# Changing a nanobody's interface with a winged helix-turn-helix domain

The starting design was a 120-residue nanobody modelled against an ArnR1-like winged helix-turn-helix domain-containing protein from the Asgard group. All structures and outcomes described here were computed, and none was measured in the laboratory.

Target sequence: MPMVELVAKRLLTRNPHIGLGVVDLIVLLWLFTNPYDNNRRQLSSMKNILKMTETIQSPTGRVNLTDEELTQVVLGSLKRLKEKQLIYIRSAGVHYIRATLTQKGIDLVESSLPSGVLRRVTEEFGDNP

Starting nanobody: DVQLVESGGGLVQAGGSLRLSCAASGFTFSDEPMYWGRQAPGKGREWVSGIEPDGSDTAYASSVKGRFTISRDNAKNTLYLQMNNLKPEDTALYYCAKQYIGLFFSDLYWGQGTQVTVSS

In silico complex, binder last:
Amino acid sequence: MPMVELVAKRLLTRNPHIGLGVVDLIVLLWLFTNPYDNNRRQLSSMKNILKMTETIQSPTGRVNLTDEELTQVVLGSLKRLKEKQLIYIRSAGVHYIRATLTQKGIDLVESSLPSGVLRRVTEEFGDNP
Amino acid sequence: DVQLVESGGGLVQAGGSLRLSCAASGFTFSDEPMYWGRQAPGKGREWVSGIEPDGSDTAYASSVKGRFTISRDNAKNTLYLQMNNLKPEDTALYYCAKQYIGLFFSDLYWGQGTQVTVSS
């Protein structure tokens, strides 16, 4: 997932006071690709994306987080994003989430990136959101 | 090992200009985005401006847009802030910074700062 990770890092460099990490911006971008707030999203899709990013892999090879640990990573990220007022959370659980970006969250993503880049990010998440 | 040393501050009349410099060492300067921040007396530190590693893109806080210009010289490992049309509210300790980016948080490493004082 080199485009998603690159975009997440660019969002952090454009917002240096935000205090969030790369995982948080990947989760935010995942939610951005689904603007409808009634959509229920499977956490398994985001966990698979995180497994494939360079930022989760160990320098010495695979340090595999368990499925439960990855779930807690995603849920912790959602909590931090809510605390920064970038998302609203309607419901979150072990398998599913309903959340949407606030206007502040949308502005953060859209102001930092050209529209062609955002389309490429959407394509990298593919049809399995 | 990371060192950021700011200079060029001083006392200036409102409407005047100053140019700040930041000498960087202990990292590959040309690979890093760089930032200016400031802290007015009794207030928290605020972000002022940022620049991409190759200088291709810049960003500014709304309070300084059109008056301040960030630039860099990668051959000299030096960051600059040109400050024009200075106002008393620009009075602050000015810092340059580099970013740490981690999986679960990011933060800024700050220099020691250089004082800018703008008189009415």

Numbering is sequential along each chain, with no antibody scheme, and residues belong to the nanobody unless marked as the target's.

The nanobody sat on the target loop running from P16 to G21 and on the helices beside it. CDR3 residues G102, L103 and S106 hydrogen-bonded backbone to backbone with target G19, L20, V22 and V23. Y35, W47, Q99 and L108 surrounded target P16, while D57 in CDR2 paired with target arginines.

## Around the target's arginines and P16

The first mutant combined D57G and Q99F. D57 had formed salt bridges with target R10 and R14, and Q99, in CDR3, had hydrogen-bonded to the backbone of target L12 while resting on P16. Predicted binding was far weaker than for the start, and the model found no reliable placement for the nanobody. Glycine gave up the charge and phenylalanine the hydrogen-bonding amide, so either change could have contributed.

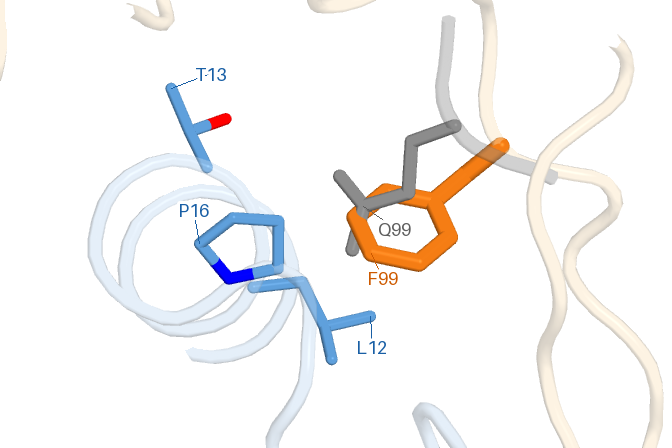
Q99F beside target L12, T13 and P16, with the old side chain gray, the new one orange and target residues blue. Dashes in these pictures mark polar contacts in a single prediction; only those that persist from model to model count as bonds in the text.

The next mutant carried Y35F, D57A, I101L and G102A. Alongside the D57 salt bridges, Y35 in CDR1 had bonded to the backbone of target T13, I101 had leaned on target L12, and G102 had paired with the backbone of target V22. The calculation strongly disfavored this set and gave no dependable complex. Losing the tyrosine hydroxyl and the acidic group may have mattered, as may restricting a flexible glycine.

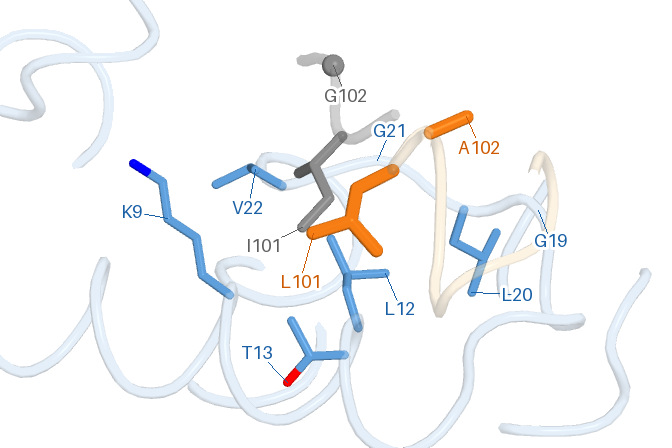
I101L and G102A, overlaid on the earlier pose, near target K9, L12, T13 and G19 to V22.

D57E, Q99Y, S106M and L108D again altered the partners of the target's arginines and L12. They also replaced S106, which had bonded to target G19 and L20, and L108, which had touched target P16. This mutant was much less likely to bind, by the model, and its position was uncertain. The negative charge at 57 survived, but another was introduced beside a nonpolar proline ring, a plausible mismatch.

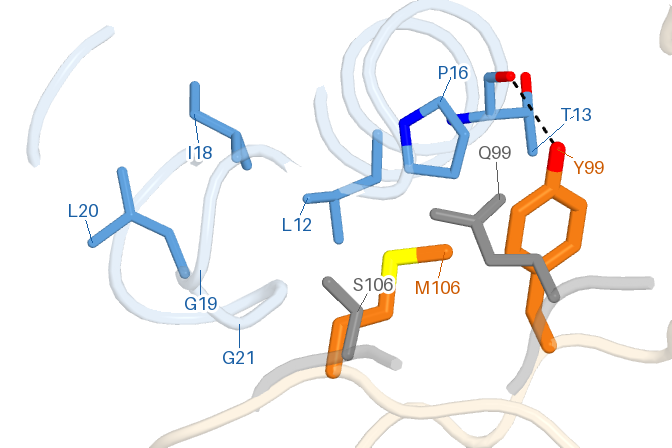
S106M and Q99Y with target L12, T13, P16 and I18 to G21.

## Along the target loop and its neighboring valines

Another mutant brought together E52D, L103S, F104W and F105Y. L103 had lain against target V23 and T55, and F104 against target V23 and V73. E52 in CDR2 had only grazed target T13 and R14, as F105 had the target loop. The result was a far poorer predicted binder, with no settled pose. A small polar serine might cover V23 poorly, and tryptophan might crowd the valines, though neither change was tested alone.

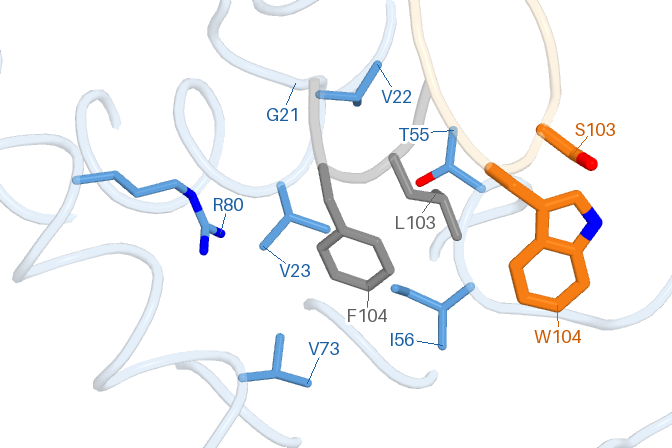
L103S and F104W, overlaid on the earlier pose, near target V23, T55, I56, V73 and R80.

Y35D and F105W replaced the tyrosine that met target T13 and P16 and the phenylalanine that skimmed target G19 to G21. Predicted binding weakened sharply, and no trustworthy arrangement emerged. Aspartate was probably too short to reproduce the tyrosine's contacts, although the bulkier residue at 105 could share the blame.

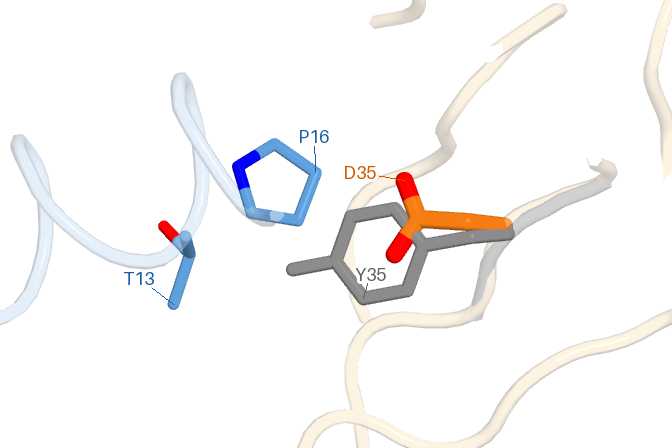
Y35D, overlaid on the earlier pose, beside target T13 and P16.

D57Q and F104Y altered the partner of target R10 and R14 and the ring on target V23 and V73. The modelled interface deteriorated. Q57 made a hydrogen bond to target R14 in place of the salt bridges, while Y104 kept both valines and also reached target R80. S106 lost its backbone bond to target G19. Since the ring's packing survived, the lost charge pairing seemed the likelier cost.

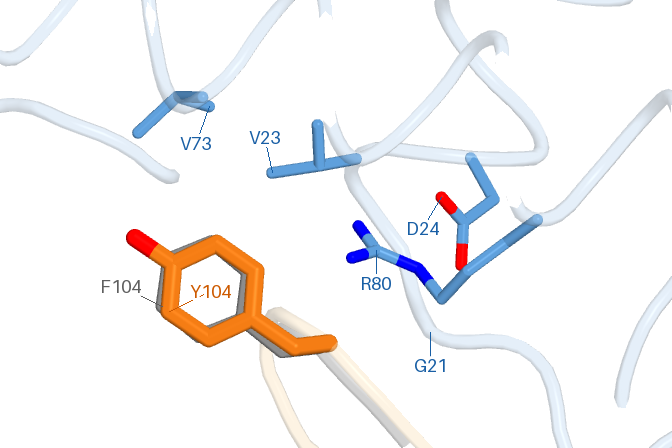
F104Y among target G21, V23, D24, V73 and R80.

E52D, D57N, L103F and F104L changed the acidic residues near target R14 and swapped the side chains covering target V23. This combination was disfavored by the calculation. F103 kept its backbone bonds and contacted target V23, L50, I56 and V73, but D52, N57 and L104 made only glancing contact. I101 no longer packed against target L12, and the bond from S106 to target G19 disappeared. The wider reach at 103 apparently could not repay those losses.

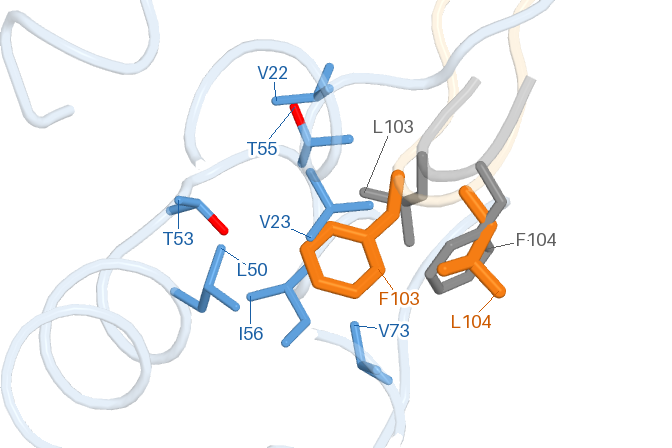
L103F and F104L near target V23, L50, T55, I56 and V73.

L103I and L108N replaced the leucines resting on target V23 and P16, respectively. By the model, binding became far less likely, and the nanobody could not be placed with confidence. Isoleucine branches close to the backbone and might have disturbed its hydrogen bonds, while asparagine offered the proline a more polar neighbor.

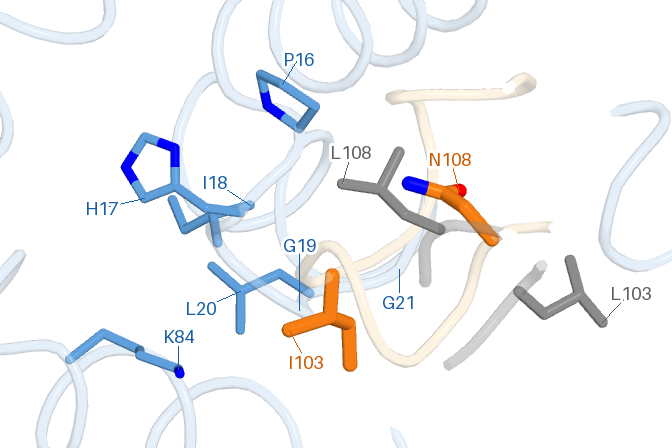
L103I and L108N, overlaid on the earlier pose, with target P16 to G21 and K84.

F105Y and S106V both lay along the target loop, which F105 had brushed and S106 had hydrogen-bonded. The pair was heavily disfavored by the calculation and yielded no reliable complex, leaving the start as the best design so far. Valine is branched and lacks serine's hydroxyl, so it may have suited this close approach to the target backbone poorly.

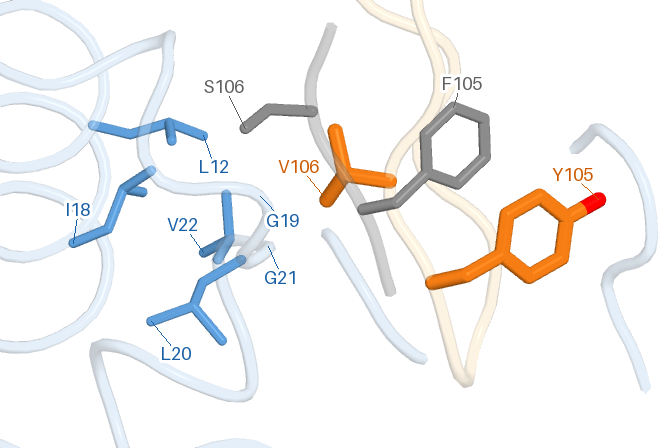
S106V and F105Y beside target L12 and I18 to V22.

## From target L12 across to V73

The next mutant paired Q99L with F105Y. Q99 had bonded to the backbone of target L12 and touched P16, while F105 had lain lightly on the target loop. The modelled interface improved greatly, and both changes were carried forward in the best design so far. L99 packed against target T13 and P16, whereas Y105 still made little contact.

A medium-sized nonpolar side chain may have suited this largely nonpolar spot better than glutamine, even without the hydrogen bond. The changes were not separated, however, and F105Y had also appeared in disfavored mutants.

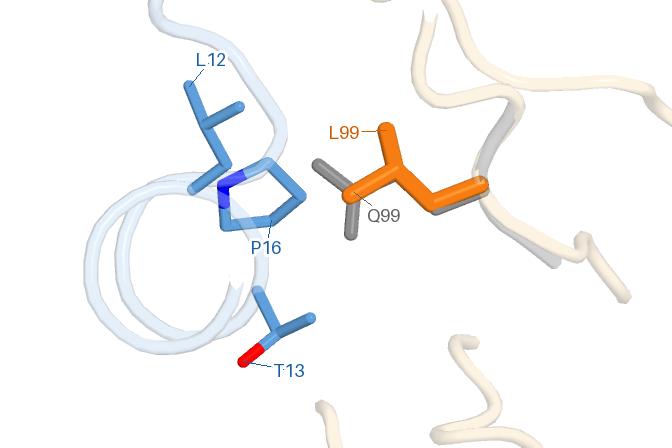
Q99L beside target L12, T13 and P16.

On that background came P33A, P53A, F104Y and D107E. P33 in CDR1 had rested on target T13 and F104 on target V23 and V73, while P53 and D107 had no lasting target contact. Predicted binding was stronger, and all four changes joined the best design so far. A33 and Y104 kept the earlier contacts, A53 and E107 made no steady ones, and L99 now packed against target L12. Removing prolines might have let the loops settle differently, but the contacts did not clearly explain the gain.

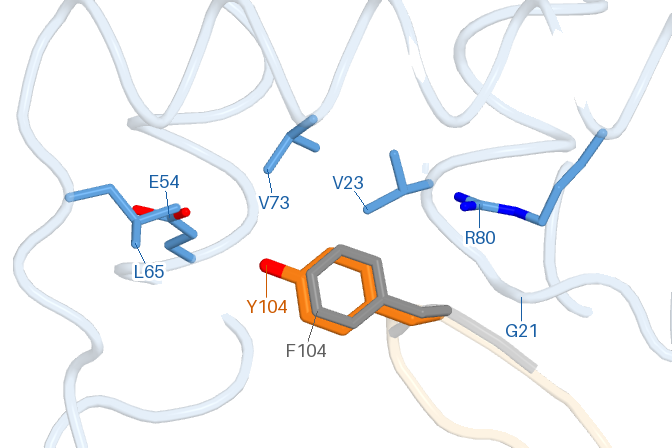
F104Y with target G21, V23, E54, L65, V73 and R80.

I101F and Y104Q replaced the residues lying on target L12 and on the target valines. This mutant was a much poorer predicted binder than the best design so far. F101 spread over target K9, L12 and V22, and Q104 left the valines to hydrogen-bond with target R80. Y35 and Y105 gained packing, but L99 lost target P16 and S106 its bond to target G19. The added contacts probably failed to make up for uncovering nonpolar surface.

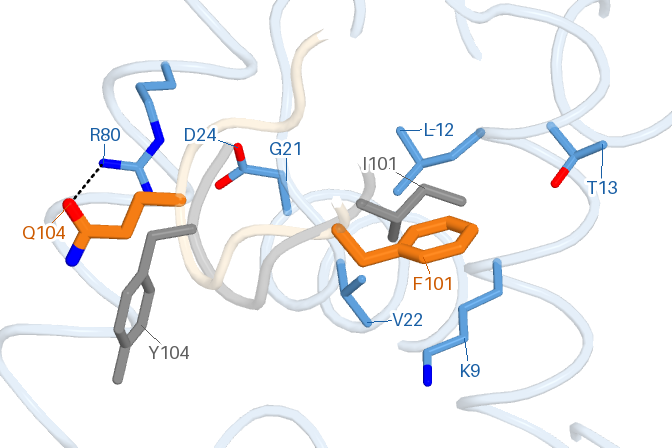
Y104Q and I101F near target K9, L12, V22, D24 and R80.

A33S, L99P, Y104F and L108F ranged across the site. A33 had touched target T13, L99 target L12 and P16, Y104 the target valines, and L108 target P16 and H17. The calculation disfavored the mutant by a wide margin and produced no convincing pose. Proline at 99 was a reasonable suspect, since it constrains the backbone and lacks leucine's reach, whereas phenylalanine at 104 had been accommodated before.

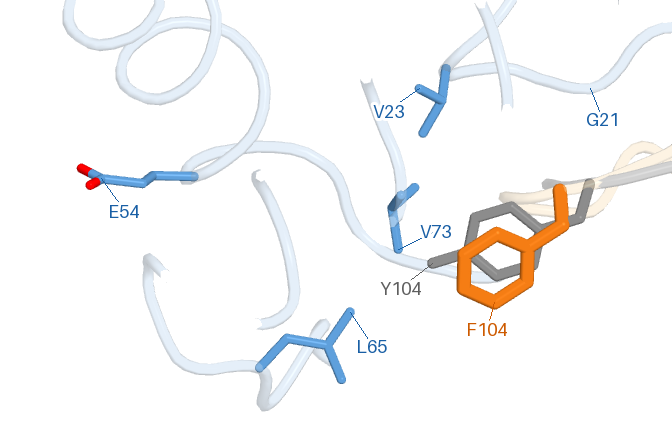
Y104F among target G21, V23, E54, L65 and V73.

Y35R and I101V changed the tyrosine on target T13 and P16 and the isoleucine on target L12. Predicted binding was much weaker. R35 retained both the hydrogen bond and the packing, while the shorter V101 hardly reached target K9, L12 and V22. Thinner nonpolar contact and a charge beside the proline could both have hurt, although the contacts changed little for so large a drop.

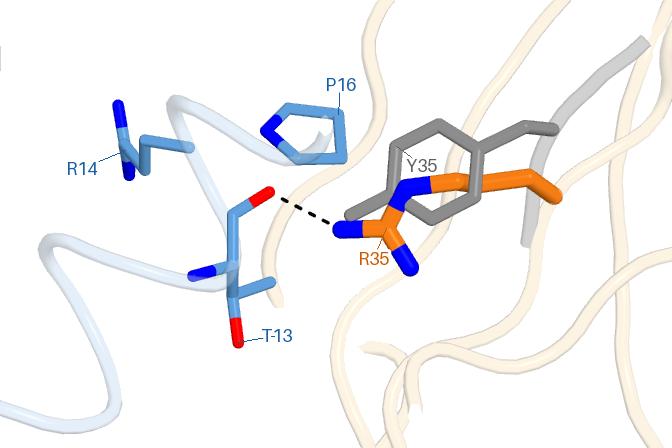
Y35R beside target T13, R14 and P16.

E32D, L99P, L103F and Y104L were made together. E32 had no steady target partner, but L99 had covered target L12 and P16, L103 target V23, and Y104 target V23 and V73. The modelled interface deteriorated severely. Neither D32 nor P99 held a target contact, and L104 kept only target V73. F103 preserved its contacts and added target L70, but A33 slipped off target T13 and S106 lost its bond to target G19. Reduced packing at 99 and 104 offered a likely explanation.

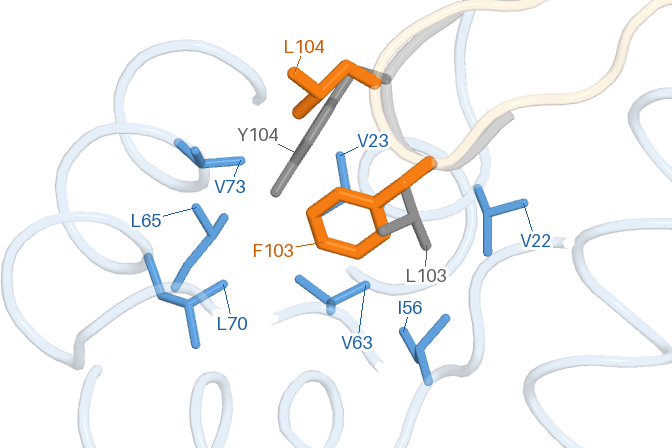
L103F and Y104L near target V22, V23, I56, L70 and V73.

## The whole interface

The best design overall carried P33A, P53A, Q99L, F104Y, F105Y and D107E. It was a far better predicted binder than the start, with a confidently modelled interface.

Final nanobody: DVQLVESGGGLVQAGGSLRLSCAASGFTFSDEAMYWGRQAPGKGREWVSGIEADGSDTAYASSVKGRFTISRDNAKNTLYLQMNNLKPEDTALYYCAKLYIGLYYSELYWGQGTQVTVSS

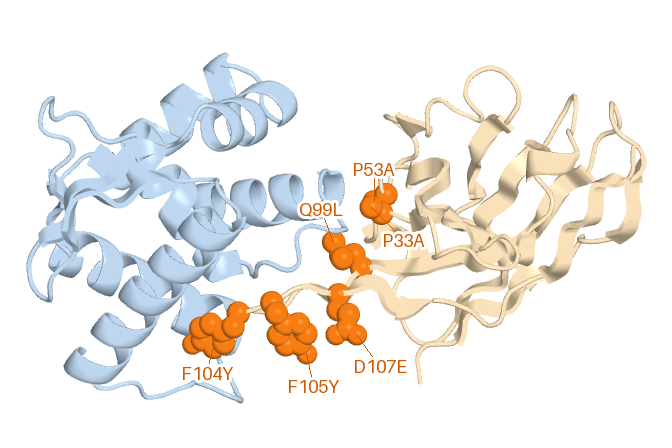
The final complex, with the target pale blue, the nanobody pale orange and side chains that differ from the start as orange spheres.

The predictions favored a binder that paired its CDR3 backbone with target G19, L20, V22 and V23 through G102, L103 and S106, and covered the nonpolar surface on either side. That meant leucine at 99 and isoleucine at 101 against target L12, leucine at 103 on target V23, and a tyrosine or phenylalanine ring at 104 across target V23 and V73.

Around target T13, P16 and H17, the favored design placed a small alanine at 33, a hydrogen-bonding tyrosine at 35, and nonpolar W47 and L108. It also kept acidic E52 and D57, both of which finally formed salt bridges with target R14.

The calculation disfavored mutants that replaced D57, Y35 or the backbone-pairing residues, put proline or an aromatic ring at 99, removed the ring at 104, or made 108 polar. Because every mutant combined changes, these preferences remain inferences about individual positions. Across the site, new contacts were not enough for stronger predicted binding when the central packing and hydrogen bonds were lost in exchange.